# Fitting a minibinder to a helical surface of a sigma factor

The binder covers a mostly helical surface on an RNA polymerase sigma factor from Chitinophaga. Leucine, valine and alanine side chains give this surface a nonpolar character, with histidines, arginines and a glutamine alongside them. Every structure and binding outcome described here comes from computation, not experiment.

Target sequence: MPLITDKHLLIKLKEGDEQAFRELYVRHHRQVLAFAIHLTHSAVDAEDILQDTFLRIWTNRSQLPDIERFDSYIFMIARNRTLDHLRKVALQQRLIDQVWANISDISEENPAIELDARESKHLVHQALEALSPQKQTVFQLSRQQGLSHEEIAQQLGLSKSRVKNLLVETLKHLRVFLARHSSLLTIFF

Starting 65-residue minibinder: MKKLTLKEAEKVAEDFFNKDFKDPLSPKEAKEGKEEVIIYLKILFLKGYSSTEEEVLELAYLFAQ

Predicted structure:
């Protein structure tokens, strides 16, 4: 017997058929995973992208367009999810580079401060990675873009006091994380 | 396929974004996409992953949308 076509499965998927969804996943997940691994070089990140891709198809199933080729459609979604991921990675690296630039300026102004640049940058990177996405966003807007607490509050839909508290919590987190490395603690606090 | 040095990979990305301003990207969008690709190429090289020209163009095309 011939297999049910993707087009027939998509008709059932629009009606909320979970088995049709599972069959589309089984047929297509390896292609999506391979694509995401190719670009991210991370199996963990690629699994997250794969899951997000199929979750978006399920949650929007009643609004799916008339799809001629599901493989092309799902790669469009996966491509967009991968792009968003890579942009977040690049943004985090910009924050690390900005923090490092500030450290370098402080070291030039205070020659008694001695830094291992590679180790210090790695430690700042680890500290920033441990922050929640919301705290990373607030820190980036404040330090990289120079926005005031009020501007950040307006942009994120938060109160000014909430933004202040997030920044205080972020600095407290960085202080605790860097306490094991006294040279970095001196630079930030 | 030939693996590029970081400098060669950055050149490929820069050429892609600088030569294609006739497409719908604004100059600001092209600058931002170029910077993002270059940062990501640096991250890959620090992790030990070098890119071919084709792979750099795949990334550039992805960031150009």
């Amino acid at each position: 017997m011939p297999l049910i076509t993707d087009k027939h499965l998509l008709i059932k998927l629009k009606e909320g058929d979970e088995q049709a969804f599972r069959e589309l996943y089984v047929r297509h997940h390896r292609q999506v995973l391979a694509f995401a691994i190719h670009l991210t070089h991370s199996a963990v990140d690629a699994e997250d992208i794969l899951q997000d891709t199929f979750l978006r198809i399920w949650t929007n199933r009643s609004q799916l367009p008339d799809i001629e080729r599901f493989d092309s459609y799902i790669f469009m979604i996966a491509r967009n999810r991968t792009l968003d991921h890579l942009r977040k990675v690049a943004l985090q690296q910009r924050l690390i580079d900005q923090v490092w630039a500030n450290i370098s300026d402080i070291s030039e102004e205070n020659p008694a401060i001695e830094l291992d640049a590679r180790e210090s940058k790695h430690l700042v990177h680890q500290a920033l990675e441990a922050l929640s996405p919301q705290k990373q966003t607030v820190f980036q807007l404040s330090r990289q873009q120079g926005l005031s607490h009020e501007e950040i509050a307006q942009q994120l839909g938060l109160s000014k006091s909430r933004v202040k508290n997030l920044l205080v919590e972020t600095l407290k987190h960085l202080r605790v994380f860097l306490a094991r490395h006294s040279s970095l603690l001196t630079i930030f606090f | 396929m030939k693996k590029l040095t970081l400098k060669e990979a950055e050149k490929v990305a820069e050429d892609f974004f600088n030569k294609d301003f006739k497409d719908p990207l604004s100059p600001k969008e092209a600058k931002e996409g170029k910077e993002e690709v270059i940062i990501y190429l640096k991250i890959l090289f620090l992790k030990g992953y070098s890119s071919t020209e084709e792979e750099v163009l795949e990334l550039a095309y992805l960031f150009a949308q």

From the binder's second helix, Ile39, Tyr40 and Ile43 lie against target Leu86, Val89, Ala90, Gln93 and Arg94, while Glu36 forms a salt bridge with target Arg87. The binder's third helix covers target His38, Leu39, Arg79 and Leu83. Each variant is made from and compared with the current lead, which is initially this starting design.

## Leu44Val

Binder Leu44, in the second helix, rests against His41 in a target loop. With valine here the design ranks worse and is set aside. No reliable bound arrangement emerges, so the reason is an inference: the shorter, beta-branched side chain may reach the histidine less well and suit the helix less.

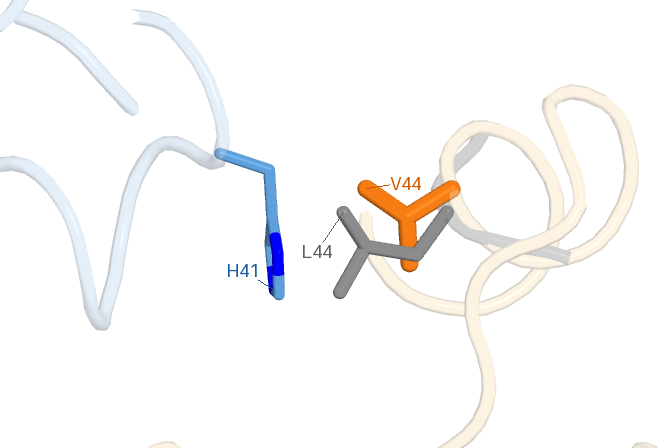
Leu44Val overlaid on the earlier pose near target His41, with the old side chain gray, the new one orange and the target blue. The close-ups each come from a single predicted structure, whose polar contacts are dashed; some don't hold up in repeat predictions, and the text doesn't count them.

## Leu62Met + Phe63Tyr

In the third helix, binder Leu62 contacts target Arg79 and Leu83. Binder Phe63 lies against target Leu83, Leu86 and Arg87, and its backbone hydrogen-bonds to that arginine. The pair brings a large predicted loss and is dropped. The binder cannot be placed with confidence. A more flexible methionine or a hydroxyl among leucines could each be costly.

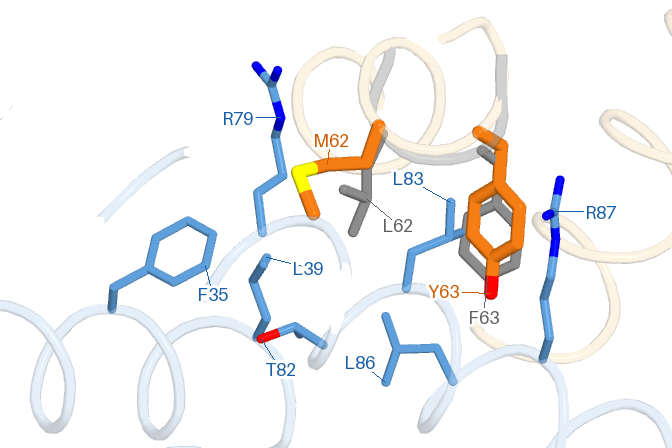
Leu62Met + Phe63Tyr on the earlier pose, with target residues including Arg79, Leu83, Leu86 and Arg87.

## Leu59Glu

Binder Leu59, also in the third helix, makes a nonpolar contact with target Leu39. The glutamate variant is expected to be a much weaker binder, so leucine stays. Its bound position is uncertain, but pressing a carboxylate against a leucine would probably strip water from the charge without supplying a partner.

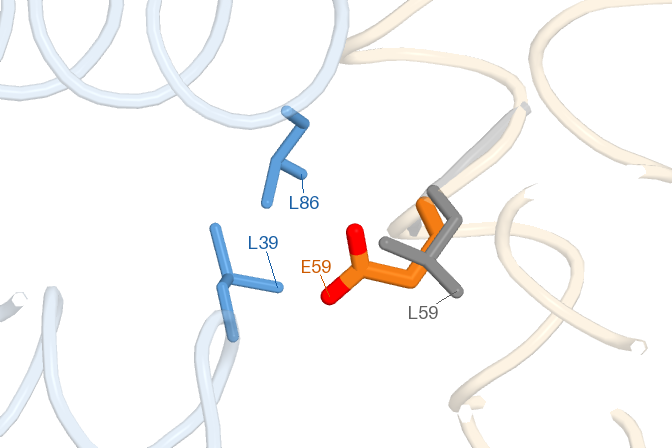
Leu59Glu on the earlier pose, beside target Leu39 and Leu86.

## Phe63Pro

This replacement removes the binder ring that spans target Leu83, Leu86 and Arg87. It is computed to be strongly unfavorable and is not kept. No dependable complex is predicted. Proline offers less packing surface and lacks the amide hydrogen a helix uses, so it may also distort the backbone that bonds to target Arg87.

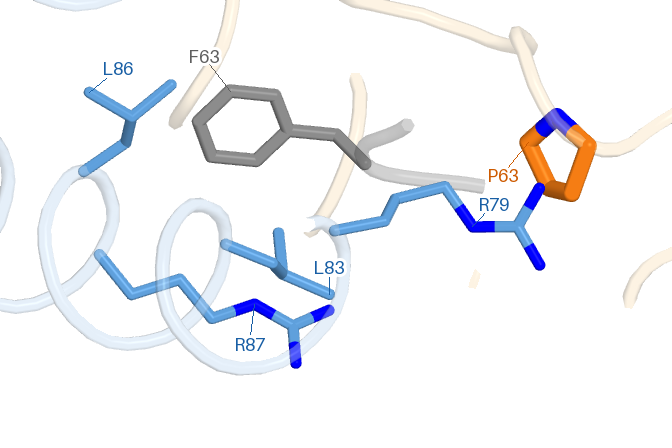
Phe63Pro on the earlier pose, among target Arg79, Leu83, Leu86 and Arg87.

## Tyr61Ser

Binder Tyr61, in the third helix, only grazes target Arg79. Serine gives a predicted gain, and this variant becomes the current lead. Ser61 hydrogen-bonds to the arginine through both its backbone and its side chain. A small polar residue plausibly lets the guanidinium group approach oxygen atoms that a bulky ring keeps at a distance.

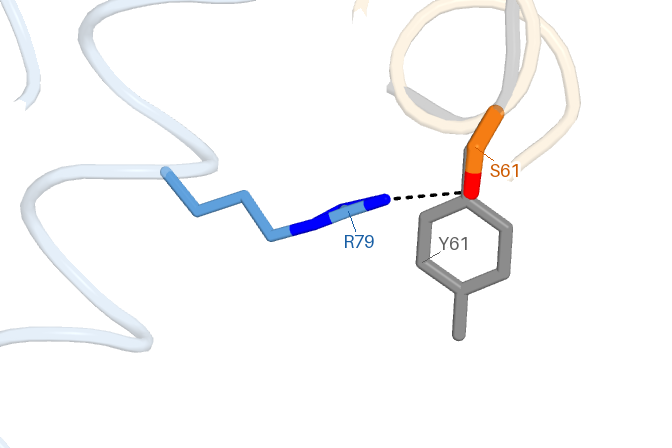
Tyr61Ser and target Arg79, with the old binder overlaid on the new pose.

## Leu44Met + Tyr49His

Binder Leu44 and the binder loop residue Tyr49 both lean on target His41. Replacing them together yields a far poorer predicted binder, and the current lead stands. The new contacts cannot be read reliably. A flexible chain and a smaller, more polar ring may enclose the histidine less well, though the share of each is unknown.

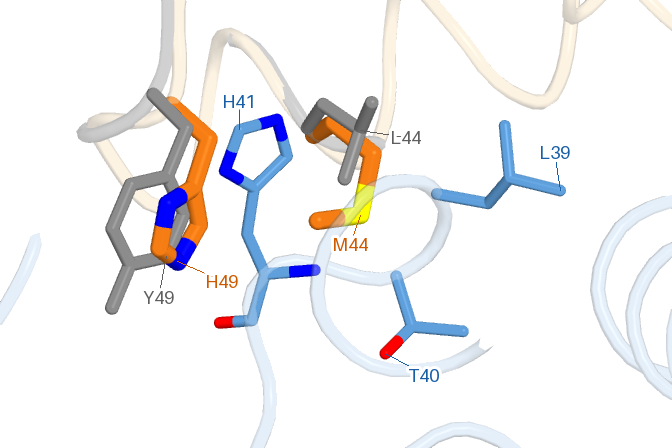
Leu44Met + Tyr49His on the earlier pose, near target Leu39, Thr40 and His41.

## Gln65Asn

In the current lead, the binder's terminal Gln65 hydrogen-bonds to target Arg79 and Asn80 and rests on target Leu83. Shortening it to asparagine produces a predicted loss, so glutamine remains. Asn65 only brushes target Arg79 and Leu83, which suggests that the amide needs the extra methylene to reach its partners. A new hydrogen bond from binder Tyr40 to the backbone of target Thr40 apparently does not compensate.

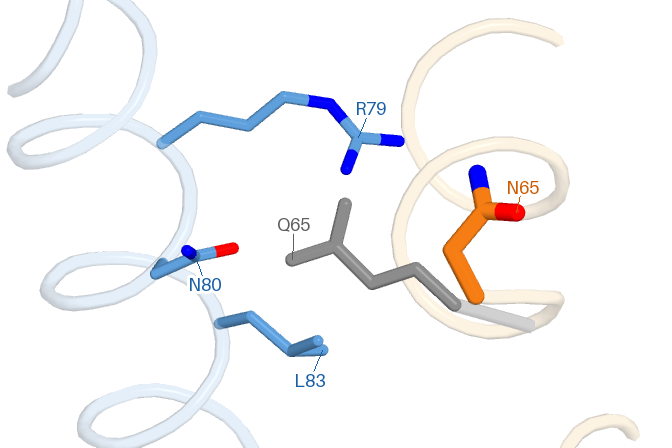
Gln65Asn with target Arg79, Asn80 and Leu83.

## Glu35Arg + Leu46Arg

In the second helix, binder Glu35 forms a salt bridge with target Arg94, while binder Leu46 has no lasting target contact. The double variant ranks better and takes over as the current lead.

Arg35 lies against target Arg94 despite their like charges, and Arg46 lightly touches target Gln93 and Arg143. Elsewhere, binder Glu32 gains a salt bridge with target Arg94, and binder Gln65 settles against target Arg79. The substitute bridge may offset the repulsion, but neither replacement can be credited alone.

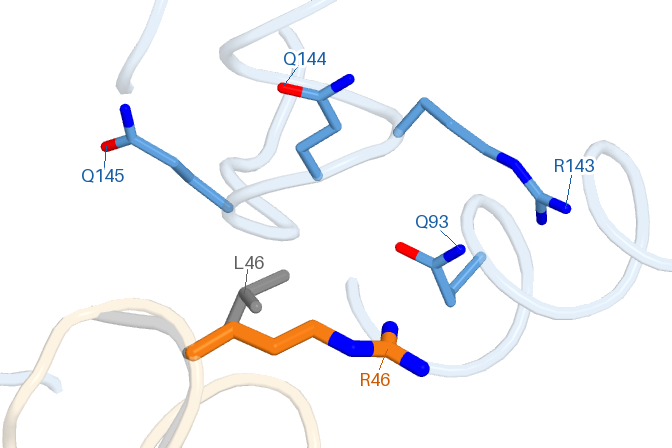
Leu46Arg with target Gln93, Arg143, Gln144 and Gln145, the old binder overlaid on the new pose.

## Arg35Glu + Ile43Ala

Binder Arg35 sits close to the positive charge of target Arg94, and binder Ile43, two helical turns along, contacts target Gln93. Restoring glutamate while trimming isoleucine is computed to be favorable, and both replacements carry forward.

Glu35 makes only glancing contact with target Arg94, and Ala43 still meets target Gln93. Binder Arg46 now lies along that glutamine and forms a salt bridge with target Asp97, while the contacts just gained by binder Glu32 and Gln65 disappear. Relief of charge repulsion and better seating of Arg46 are both plausible contributors.

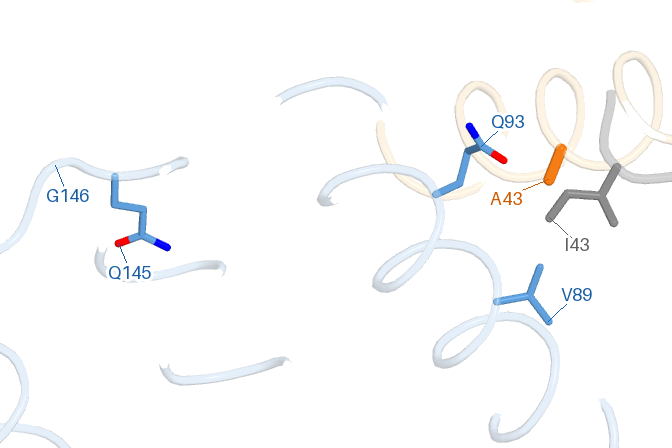
Ile43Ala with target Val89, Gln93, Gln145 and Gly146.

## Ala43Val

Binder Ala43 presents just a methyl group to target Gln93. Valine makes a better predicted binder, which becomes the current lead. Val43 keeps that contact and also reaches target Val89, probably filling nonpolar space that alanine leaves open. Binder Ser61 regains its backbone hydrogen bond to target Arg79. In exchange, binder Arg46 eases away from target Gln93, and binder Tyr49 loses a hydrogen bond to the backbone of target His41.

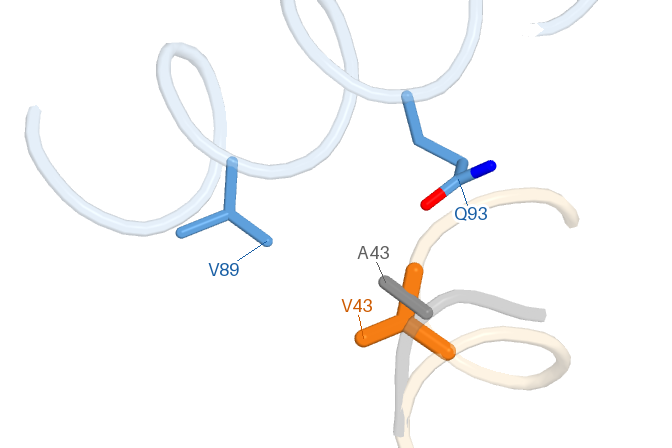
Ala43Val with target Val89 and Gln93.

## Glu55Leu + Gln65Asp

Binder Glu55, in the third helix, lies against target His38, and binder Gln65 now rests on target Leu83. This variant ranks far worse and is discarded. It has no trustworthy placement on the target. Leucine may be a poor substitute for a polar neighbor of the histidine, or aspartate may bring an unwelcome charge toward the target leucine.

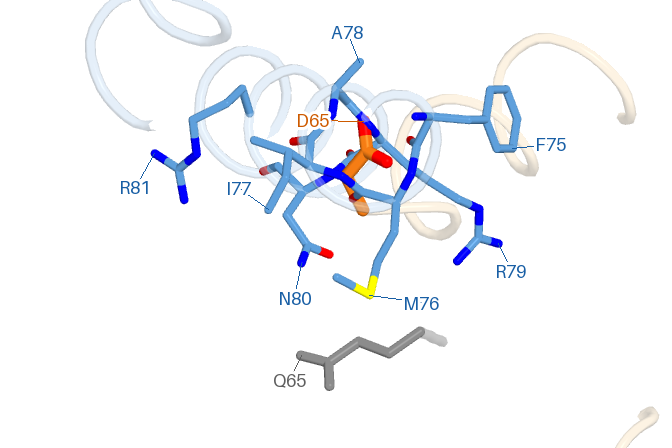
Gln65Asp on the earlier pose, beside the target stretch from Phe75 to Arg81.

## Ser51Leu

Ser51 sits in a binder loop without a persistent target partner. Leucine leaves the ranking essentially unchanged and is not adopted. It just skims target His41, presumably burying too little surface to matter.

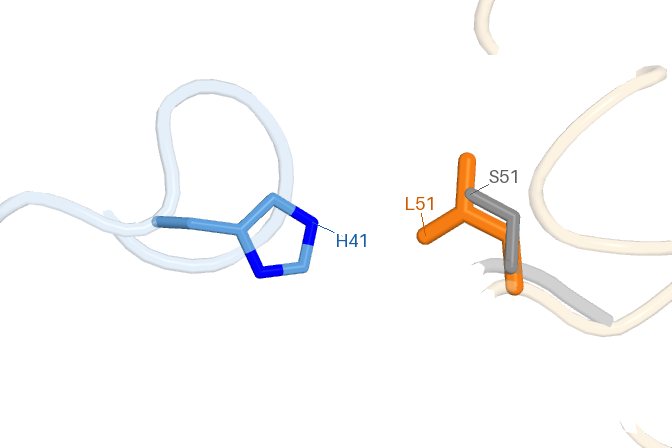
Ser51Leu near target His41, with the old binder overlaid on the new pose.

## Gly33Asn + Glu54Lys

Neither Gly33 in the binder's second helix nor Glu54 in its third holds a steady contact with the target. There is no clear predicted gain or loss, and the current lead stays. Asn33 hydrogen-bonds to target Arg87, while Lys54 finds no partner. The new bond may be offset by the loss of binder Glu35's salt bridge with target Arg94, present in the current lead, and of a hydrogen bond from binder Ser61 to target Arg79.

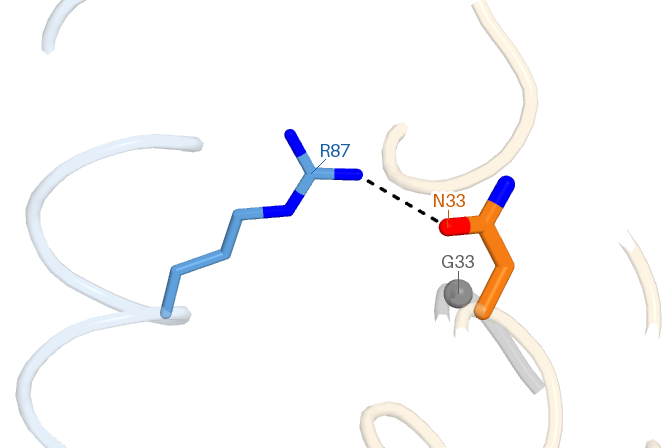
Gly33Asn with target Arg87.

## Glu54Lys

Here the charge of binder Glu54, which does not engage the target, is reversed on its own. The variant ranks about level with the current lead and is not kept. Lysine also stays clear of the target, consistent with a position outside the interface that accepts either charge.

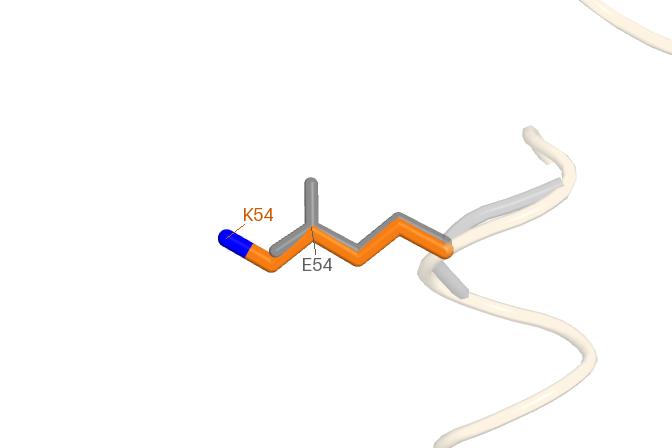
Glu54Lys with the old binder overlaid on the new pose and no target residue near enough to draw.

## Ile39Trp + Leu44Thr

Binder Ile39 fits against target Ala90, Gln93 and Arg94, and binder Leu44 against target His41. A large predicted loss follows, and both original residues stay. The prediction does not settle on a bound arrangement. Tryptophan may be too bulky for its site, while threonine shares the short, branched shape of the valine tried earlier at position 44.

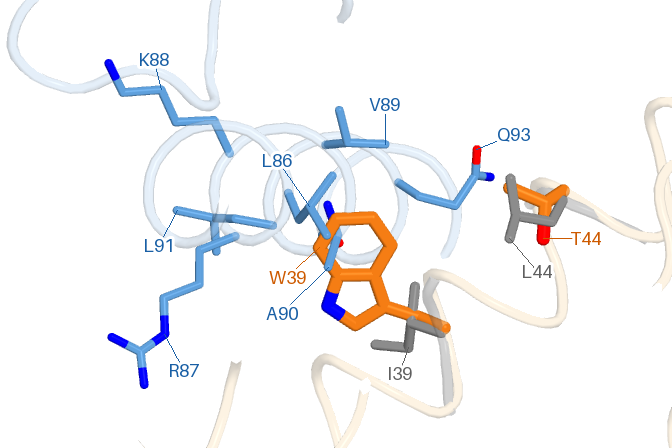
Ile39Trp + Leu44Thr on the earlier pose, with target residues including Leu86, Val89, Ala90 and Gln93.

## Arg46Lys

In the current lead, binder Arg46 makes only faint contact with target Gln93 and Asp97. Lysine is computed to be roughly neutral, so arginine is retained. Lys46 touches the same residues just as lightly, suggesting that either long, positive side chain serves. Binder Glu35 loses its salt bridge with target Arg94 at no evident cost.

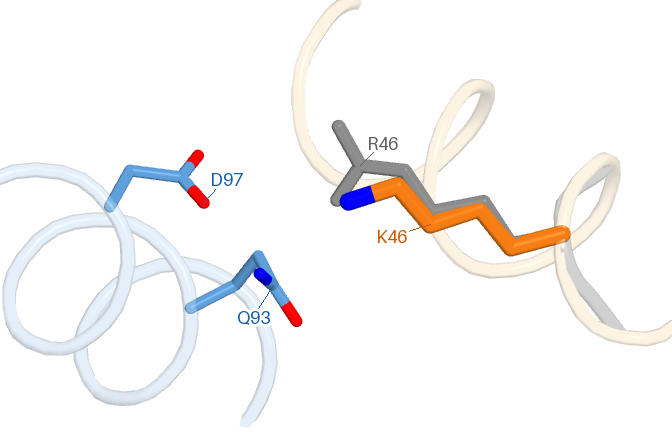
Arg46Lys with target Gln93 and Asp97, the old binder overlaid on the new pose.

## Glu35Asp + Leu44Ser

Binder Glu35 pairs with target Arg94, and binder Leu44 covers part of target His41. With both shortened, the design is expected to be a far weaker binder and goes no further. Its contacts are too uncertain to describe. Loss of nonpolar packing at position 44 would fit the other variants there, although aspartate's shorter reach may contribute.

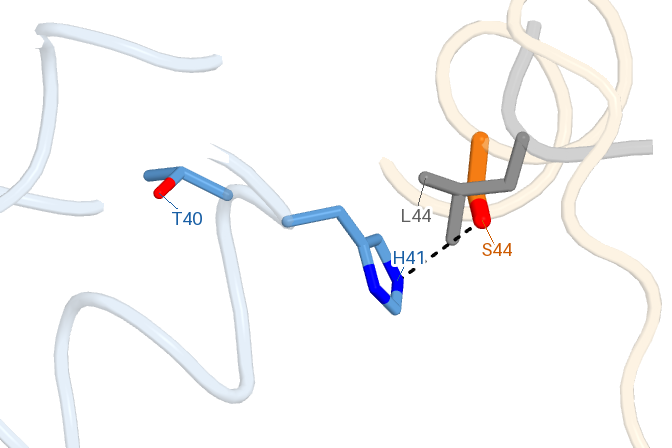
Leu44Ser with target Thr40 and His41.

## Leu62Gly + Gln65Phe

Binder Leu62 sits against target Arg79 and Leu83, and binder Gln65 shares the contact with Leu83. The combination ranks far worse, leaving the current lead in place. No convincing pose is found. Glycine removes the packing side chain and may loosen the helix, while the effect of the terminal phenylalanine cannot be separated out.

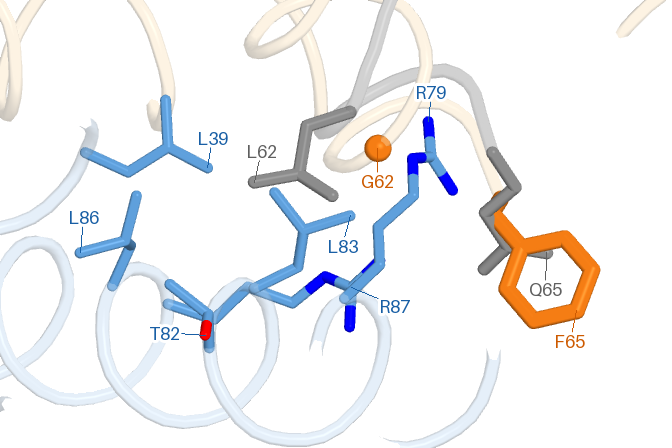
Leu62Gly + Gln65Phe with target residues including Arg79, Thr82, Leu83 and Leu86.

## Ile43Val + Leu46Arg + Tyr61Ser

The best design overall is the one produced by Ala43Val. It differs from the start by Ile43Val + Leu46Arg + Tyr61Ser, since binder position 35 is back to glutamate. It ranks far better than the starting design, and its interface is predicted with confidence.

Final sequence: MKKLTLKEAEKVAEDFFNKDFKDPLSPKEAKEGKEEVIIYLKVLFRKGYSSTEEEVLELASLFAQ

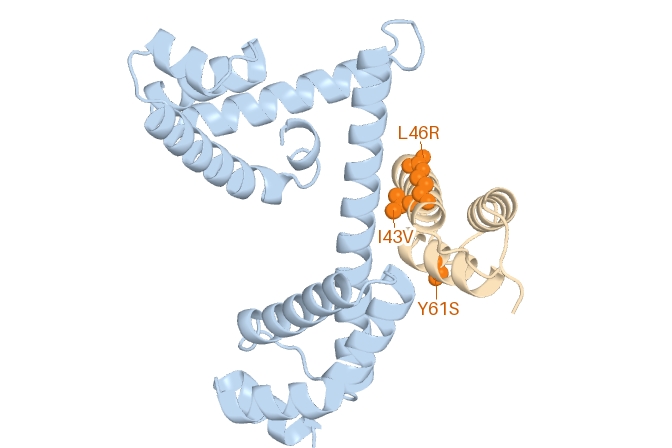
The whole final complex, with the target pale blue, the binder pale orange and the side chains of Ile43Val + Leu46Arg + Tyr61Ser as orange spheres.

## What this target wants from a binder

The predictions favor a nonpolar core in which binder Leu59, Leu62 and Phe63 cover target Leu39, Leu83 and Leu86. A negative charge at binder position 59 or proline at 63 is enough for a large predicted loss. Leu62 also appears worth keeping, though it is only changed in pairs. Beside target His41, the preference is for binder Leu44, accompanied by Tyr49. Every variant lacking that leucine ranks worse, but only valine is tested alone.

Along the second helix, binder Ile39 and Tyr40 supply packing, and binder Glu36 pairs with target Arg87. On the third, binder Glu55 and Glu58 meet target His38. These contacts appear in both the starting and final models, although none is probed in isolation. At binder position 43, valine is favored over alanine, probably because it reaches target Val89. It is never compared directly with isoleucine.

Near target Arg79, the predictions favor a small hydrogen-bonding serine over tyrosine at binder position 61, and the reach of glutamine over asparagine at 65. Binder position 46 accepts arginine or lysine, the salt bridge from binder Glu35 seems dispensable, and the replacements tried at binder positions 33, 51 and 54 make little difference. The changes to avoid, by these predictions, are chiefly those that shorten the packing leucines, put charge against the target's nonpolar patch or risk breaking the third helix.